Side-chain swaps in a minibinder directed at a Mycoplasmatota adenylate kinase

A tryptophan flanked by lysines is the most distinctive residue of this site on adenylate kinase from Mycoplasmatota, a largely helical surface where aromatic and aliphatic side chains mix with positive charges. A 91-residue minibinder meets it with its first and third helices. All structures and binding outcomes described here come from computation, not from measurement.

Target sequence: MAKVRRIMILGNSGCGKTTLAKQISEYERLPVYHLDRYFWGSDWVEKDIALFRSIVKGFIEEDEWILDGNYIHTLLEERLEKCDRVIFLDYSRVFSVYRVIKRYFIYRNSPRKDVCTNCPDKLSWSFIKWVWGFKTRVRPTLITVLSRMKSEGKDVLIFKNKRQLKQYMRKKYGRDLQKRRLDK

Starting binder sequence: MDEEERERMKEEFLKALLRLIDELIKALEKAKSKKEAKEVLRKYYKKFQELLKKYIEEFGDDDDDEDVDGLKEFFEEIFEFFAELIKKMKE

This is the structural model for those sequences.
Amino acid sequence: MAKVRRIMILGNSGCGKTTLAKQISEYERLPVYHLDRYFWGSDWVEKDIALFRSIVKGFIEEDEWILDGNYIHTLLEERLEKCDRVIFLDYSRVFSVYRVIKRYFIYRNSPRKDVCTNCPDKLSWSFIKWVWGFKTRVRPTLITVLSRMKSEGKDVLIFKNKRQLKQYMRKKYGRDLQKRRLDK
Amino acid sequence: MDEEERERMKEEFLKALLRLIDELIKALEKAKSKKEAKEVLRKYYKKFQELLKKYIEEFGDDDDDEDVDGLKEFFEEIFEFFAELIKKMKE
């Protein structure tokens, strides 16, 4: 039985994809690629789409990876074909908006402002509307494709809220979490 | 009401919600004591409750409306968040 070595993590902005990717990377000892770091340029303009596609293509040819990011217009079918597991954080769009606002408020005066290169550090209506629009812009495609893949036997995990994700993580990694707390 | 018009009305509601959050933040920044900050939070709690009531009247008590459930959770989370921040203020 093949071990899970290639994982896709999908979800709206603010749902916690990056945190989850880092946690799984630590537990499974897998390299993690946060696709936002390769998509945005130094002056906050889109990178060359062909360059971004070639970078993503390189990642999925590796034996082990965690890909954090939706980018449904960039090699989605190839990424899904090569992955062993897909995790979709399918939280409500209102919760995603709340998480974006909360994060902005907590970190607006933080001395650590290195979340990502050239990402905006202010809250704007255009970004909130982008997060709000995930339900109509991105989610229908993801649900359609992931439902088909699950019916074909692909390992697809869909979580509707934080509680479901926490339960999964405790069940899957709970022994390791207990060891880490005891070793401190 | 068709789906596009319904979504447009929800966007207007989102704008109103964001306006209230901005007002709350600015009022909390002006508060000079823990007591004053608590009064600001209570004032805006009522305003958010009024906004939630308007949303439910417009879009109904439909059990299939995930955005209604999300707004109820949002309301609880944001006020718990600010209440905890106020507890950490100096008198």

Each step applies one or more swaps to the template, the best design so far. Swapped residues always belong to the binder.

The first step, E11→I, replaces a helix 1 glutamate that forms a salt bridge with target K129. On assessment, the binder is predicted to underperform the starting design, which remains the template. The variant cannot be placed reliably on the target, so its contacts are unknown, but loss of the charge pair is a plausible cause.

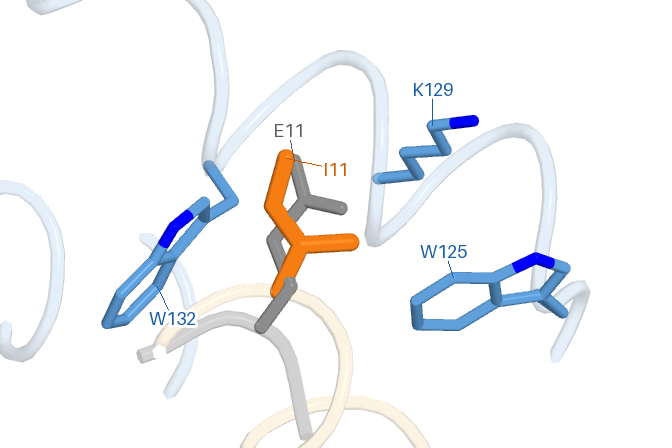
Binder swap E11→I near target W125, K129 and W132, with the old side chain in gray, the new one in orange and target residues in blue. Throughout, dashed lines are the polar contacts of just the one model drawn; the description keeps to bonds found in a majority of the models.

L85→F alters a helix 3 leucine that rests against target F105. Predicted binding goes up, and the swap enters the template. The new ring keeps the same partner, while binder I25 gains contact with target Y104 and binder F74 with target I101. A larger aromatic side chain may seat both helices more snugly.

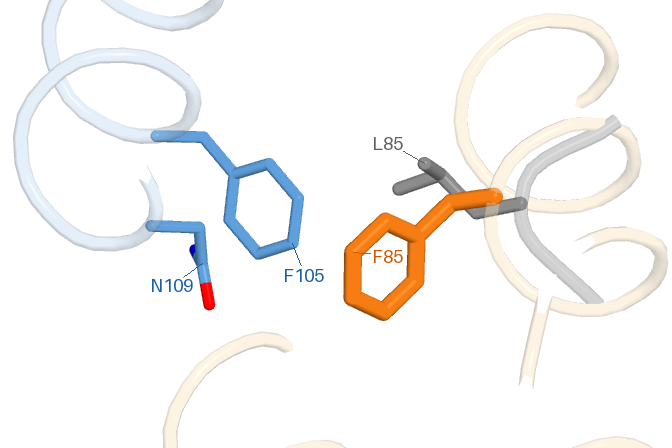
L85→F with target F105 and N109.

E77→F replaces a helix 3 glutamate lying against target Y98. Under this variant, interaction with the target is expected to be strongly disfavoured, and the swap is dropped. No dependable arrangement of the complex emerges, so contacts cannot explain the loss. A neighbouring tyrosine is evidently no guarantee that an added ring will help.

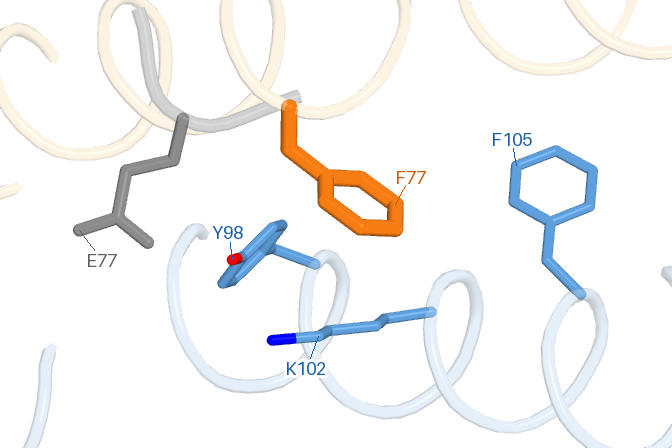
E77→F with target Y98, K102 and F105.

D22→N changes a helix 1 aspartate that has no lasting contact with the target. The resulting binder is predicted to outperform the template and takes its place. The asparagine touches target L123, in a loop, and hydrogen bonds to its backbone. Binder L18 also reaches L123, and binder K10 and D67 meet target W132. Unlike a carboxylate, an amide can donate a hydrogen bond, which may help it anchor the loop.

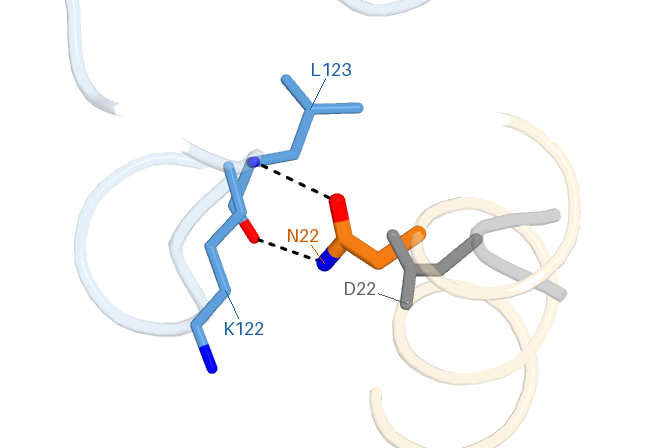
D22→N with target K122 and L123.

L14→V + K26→R + F85→A involves both contact helices. In the template, L14 nestles among target W125, I128 and W132, K26 has no consistent partner, and F85 touches target F105 and N109. Computed binding goes down sharply, and the template stands. V14 misses I128, neither R26 nor A85 holds a contact, and binder K10 and I25 lose target W132 and Y104, respectively. Reduced hydrophobic bulk is the likely cause, although no single swap can be blamed.

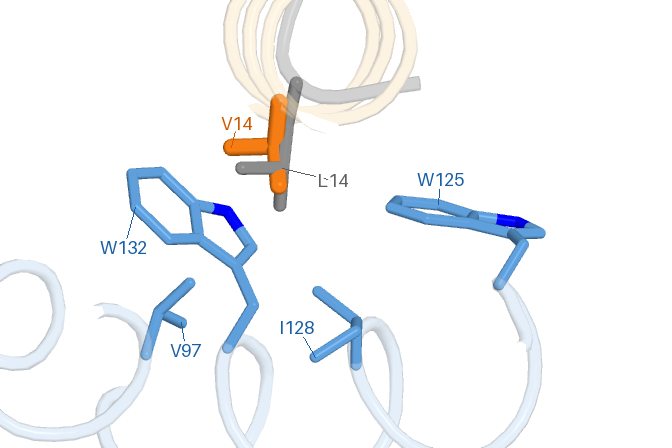
L14→V with target V97, W125, I128 and W132.

E77→N returns to the glutamate beside target Y98. With this swap, the modelled interaction is favoured, and N77 is carried forward. The asparagine lies against the same tyrosine, so the contacts offer no direct explanation. Given the phenylalanine result, the position may prefer a side chain that stays polar but avoids the cost of partly burying an acid.

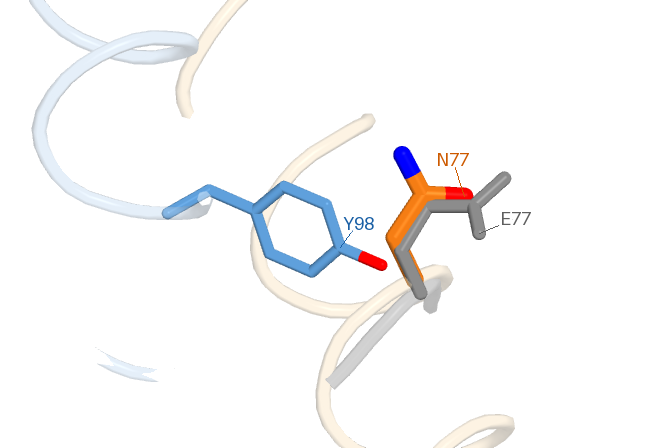
E77→N with target Y98.

N77→R exchanges that asparagine, still against target Y98, for a long, positively charged residue. The binder is predicted to perform like the template, so N77 stays. Arginine keeps Y98 and extends to target F95 without evident benefit. This fits the idea that shedding the acid while remaining polar matters more than the exact side chain.

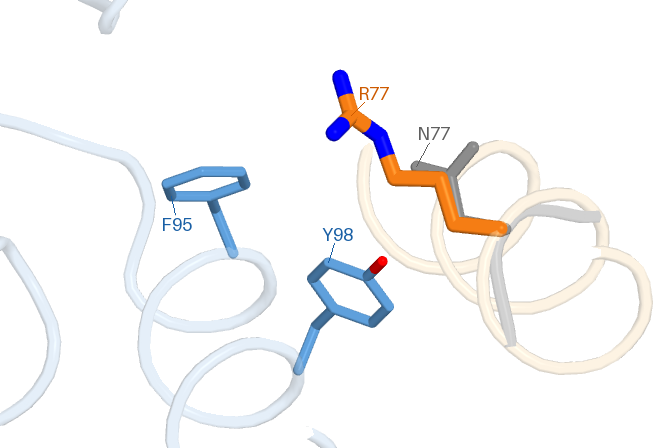
N77→R with target F95 and Y98.

E66→Q neutralises a binder loop residue that forms a salt bridge with target K135. Predicted binding stays about level, and E66 is retained. The glutamine gives up the bridge and only grazes target S92 and K160. A charge pair on a loop may be too mobile or too exposed to water to contribute much.

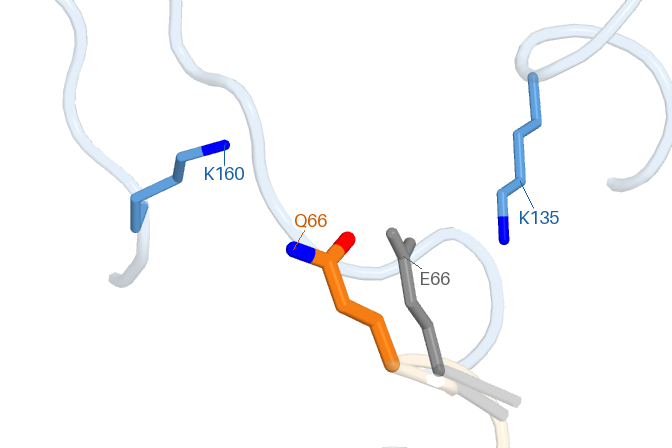
E66→Q with target K135 and K160.

The next step is E7→K + F74→L + F82→Y. On helix 1, E7 pairs with target R93 and hydrogen bonds to target W132. On helix 3, F74 spans target V94, Y98 and I101, and F82 touches target F105. Under this variant, interaction is predicted to be disfavoured, and none of the swaps is kept. K7 finds no stable partner and L74 falls short of I101, while Y82 remains on F105. Placing a positive charge near R93 and thinning the hydrophobic packing could each hurt, and a cost from the new hydroxyl cannot be excluded.

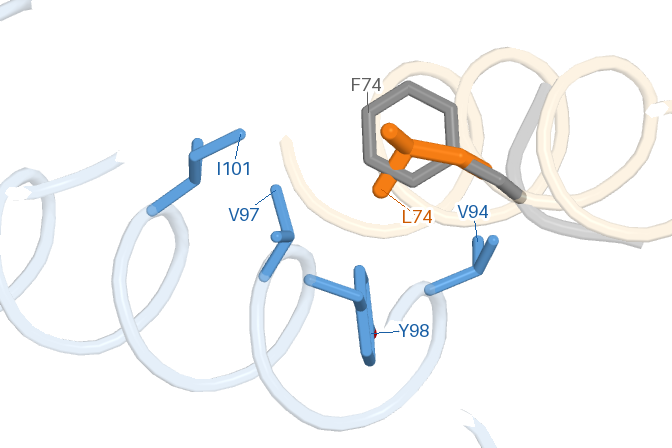
F74→L with target V94, V97, Y98 and I101.

I25→M replaces a helix 1 isoleucine set against target Y104 and F105. As modelled, the binder roughly matches the template, which keeps I25. Methionine touches the same rings, suggesting that they accept either a branched or a flexible hydrophobic side chain of similar volume.

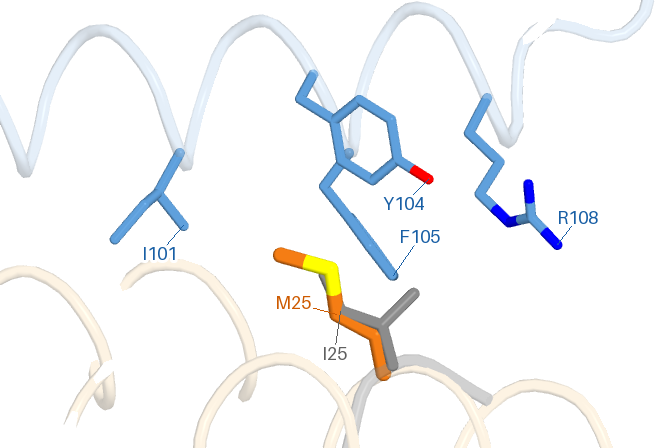
I25→M with target I101, Y104, F105 and R108.

E29→Y + F81→M + F85→Y reshapes one end of the interface. E29, on helix 1, lies along target R108 and pairs with its charge, F81 on helix 3 covers target K102, F105 and I106, and F85 also meets F105. Computed binding stays put, and the template is unchanged. Y29 trades the salt bridge for a hydrogen bond to target N109, M81 lets go of I106, and Y85 touches F105 and N109. Elsewhere, binder I78 gains target I101, while a salt bridge that binder K26 makes to target D121 in the template disappears. The gains and losses may cancel.

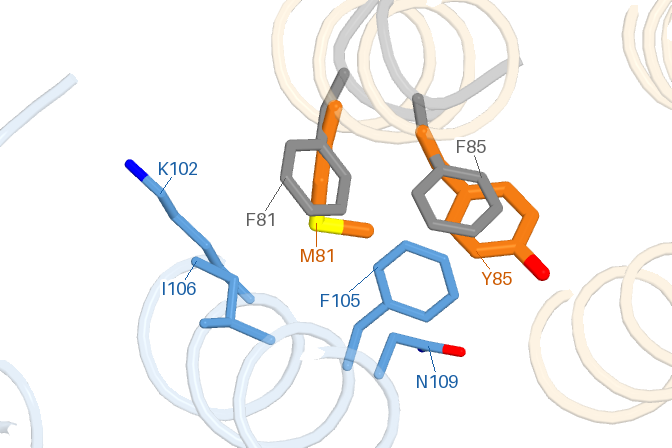
F81→M + F85→Y with target K102, F105, I106 and N109.

In K15→E + L71→F + F81→L, the outgoing residues are K15 on helix 1, against target W125, and L71 and F81 on helix 3. L71 touches target V94, and F81 touches target K102, F105 and I106. Interaction is expected to be favoured under this combination, which becomes the template. E15 stays on W125, F71 bridges V94 and target W132, and L81 keeps K102 and F105 but not I106. The longer reach of F71 may help, as may an acid facing a lysine-rich surface, but the step does not separate these effects.

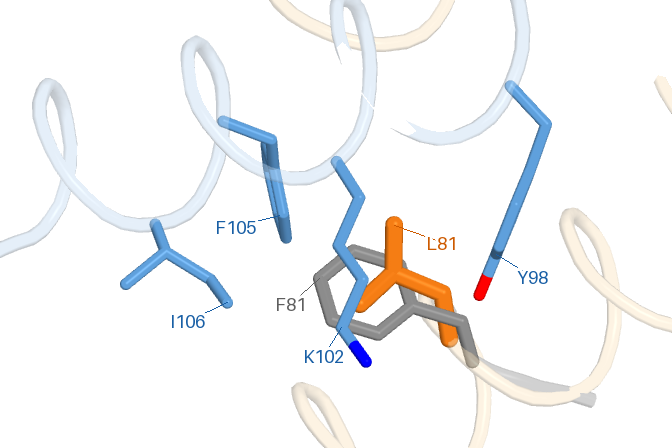
F81→L with target Y98, K102, F105 and I106.

D67→N removes the charge from a helix 3 aspartate that pairs with target R93 and touches target V94 and W132. The binder's predicted performance is on a par with the template, and D67 remains. Asparagine retains only V94, and binder K10 moves away from both W132 and the similarly charged R93. Relief of that repulsion may offset the lost salt bridge.

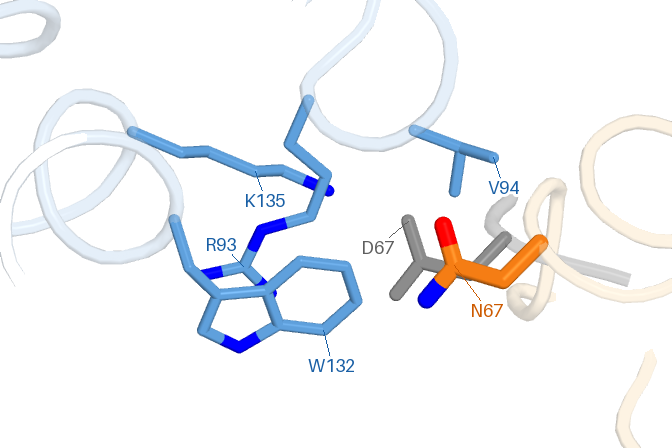
D67→N with target R93, V94, W132 and K135.

I25→V + F74→M + L81→F changes residues facing one helical stretch of the target. There, binder I25 meets Y104 and F105, binder F74 now covers V94, V97, Y98 and I101, and binder L81 meets K102 and F105. Modelled binding falls steeply, and the swaps are discarded. V25 exchanges Y104 for target R108, M74 loses V97 and I101, and F81 regains target I106. Binder N22 and E29 also cease to lie against target K122 and R108, respectively. Since earlier templates carry F81, the swaps at 25 and 74 are the likelier causes, though neither is tested alone.

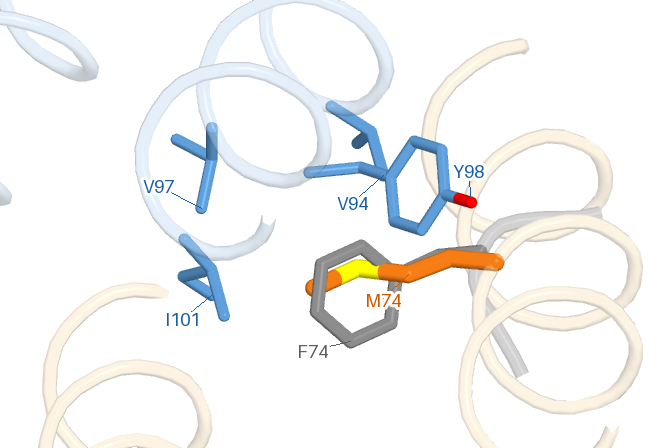
F74→M with target V94, V97, Y98 and I101.

L18→V shortens a helix 1 leucine that sits among target L123, W125 and I128. Under this variant, the computed interaction is essentially unaffected, and the template keeps L18. Valine reaches the same residues, which probably explains the tolerance, although binder E11 slips off W125.

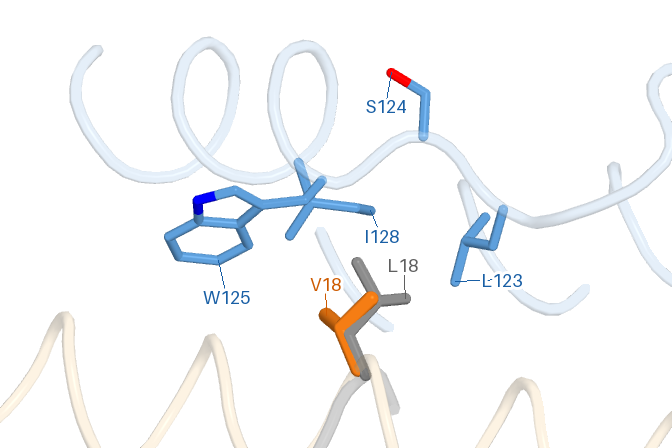
L18→V with target L123, S124, W125 and I128.

D67→I + N77→P + L81→E falls entirely on helix 3. D67 pairs with target R93 and touches target V94 and W132, N77 rests on target Y98, and L81 lies against target K102 and F105. The binder is predicted to underperform the template by a wide margin and is set aside. Its position on the target is too uncertain for contacts to be read. Proline may disrupt the helix and glutamate may sit poorly against F105, but these are inferences from general chemistry, and the swap at 67 may also contribute.

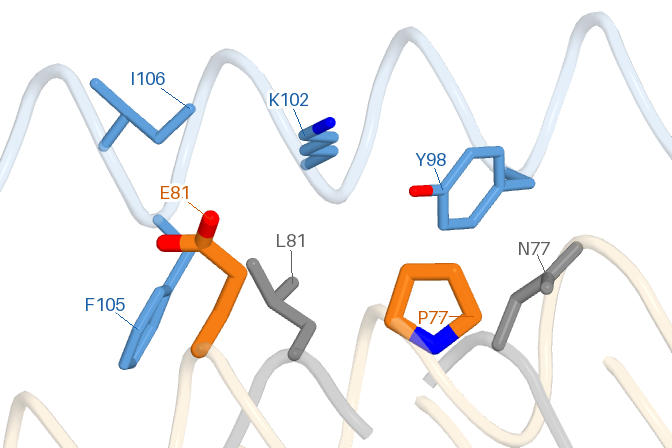
N77→P + L81→E with target Y98, K102, F105 and I106.

The best design overall carries K15→E + D22→N + L71→F + E77→N + F81→L + L85→F. It is predicted to bind far better than the starting design, and its interface is modelled with confidence.

Final binder sequence: MDEEERERMKEEFLEALLRLINELIKALEKAKSKKEAKEVLRKYYKKFQELLKKYIEEFGDDDDDEDVDGFKEFFENIFELFAEFIKKMKE

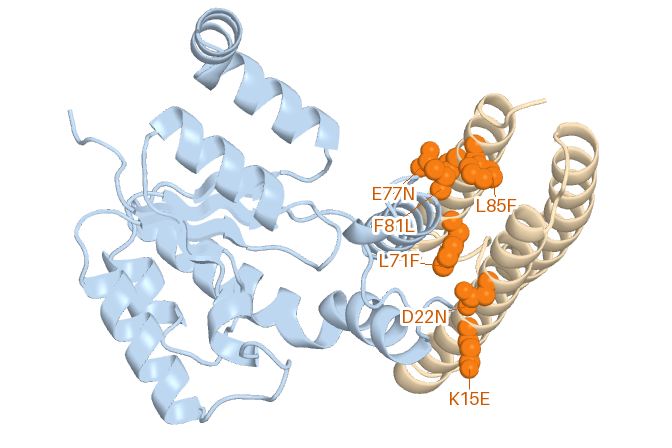
The whole final complex, with the target in pale blue, the binder in pale orange and the side chains that differ from the start as orange spheres.

For this target, the predictions favour a well-filled hydrophobic face across both contact helices. Binder L14, L18 and F71 together cover the region around target W125, I128 and W132. Binder F74 spans target V94, V97, Y98 and I101, and binder I25, L81, F82 and F85 surround target F105. Phenylalanine is preferred to leucine at 85, whereas the case for leucine at 14 and phenylalanine at 71 and 74 rests on combined swaps. Valine at 18 and methionine at 25 are tolerated.

Around that face, the predictions favour an amide at binder position 22, able to hydrogen bond to the backbone of target L123, and a polar, non-acidic residue at 77. Binder acids complement the target's positive charges, but unequally: E11, opposite target K129, appears worth keeping, while E66 or D67 can become an amide with little predicted change. The clearest choices to avoid are isoleucine at 11 and phenylalanine at 77. With less certainty about the individual swaps, the predictions also argue against shrinking 14 and 85 together, removing the ring at 74, reversing the charge at 7, and placing proline within helix 3 or an acid at 81.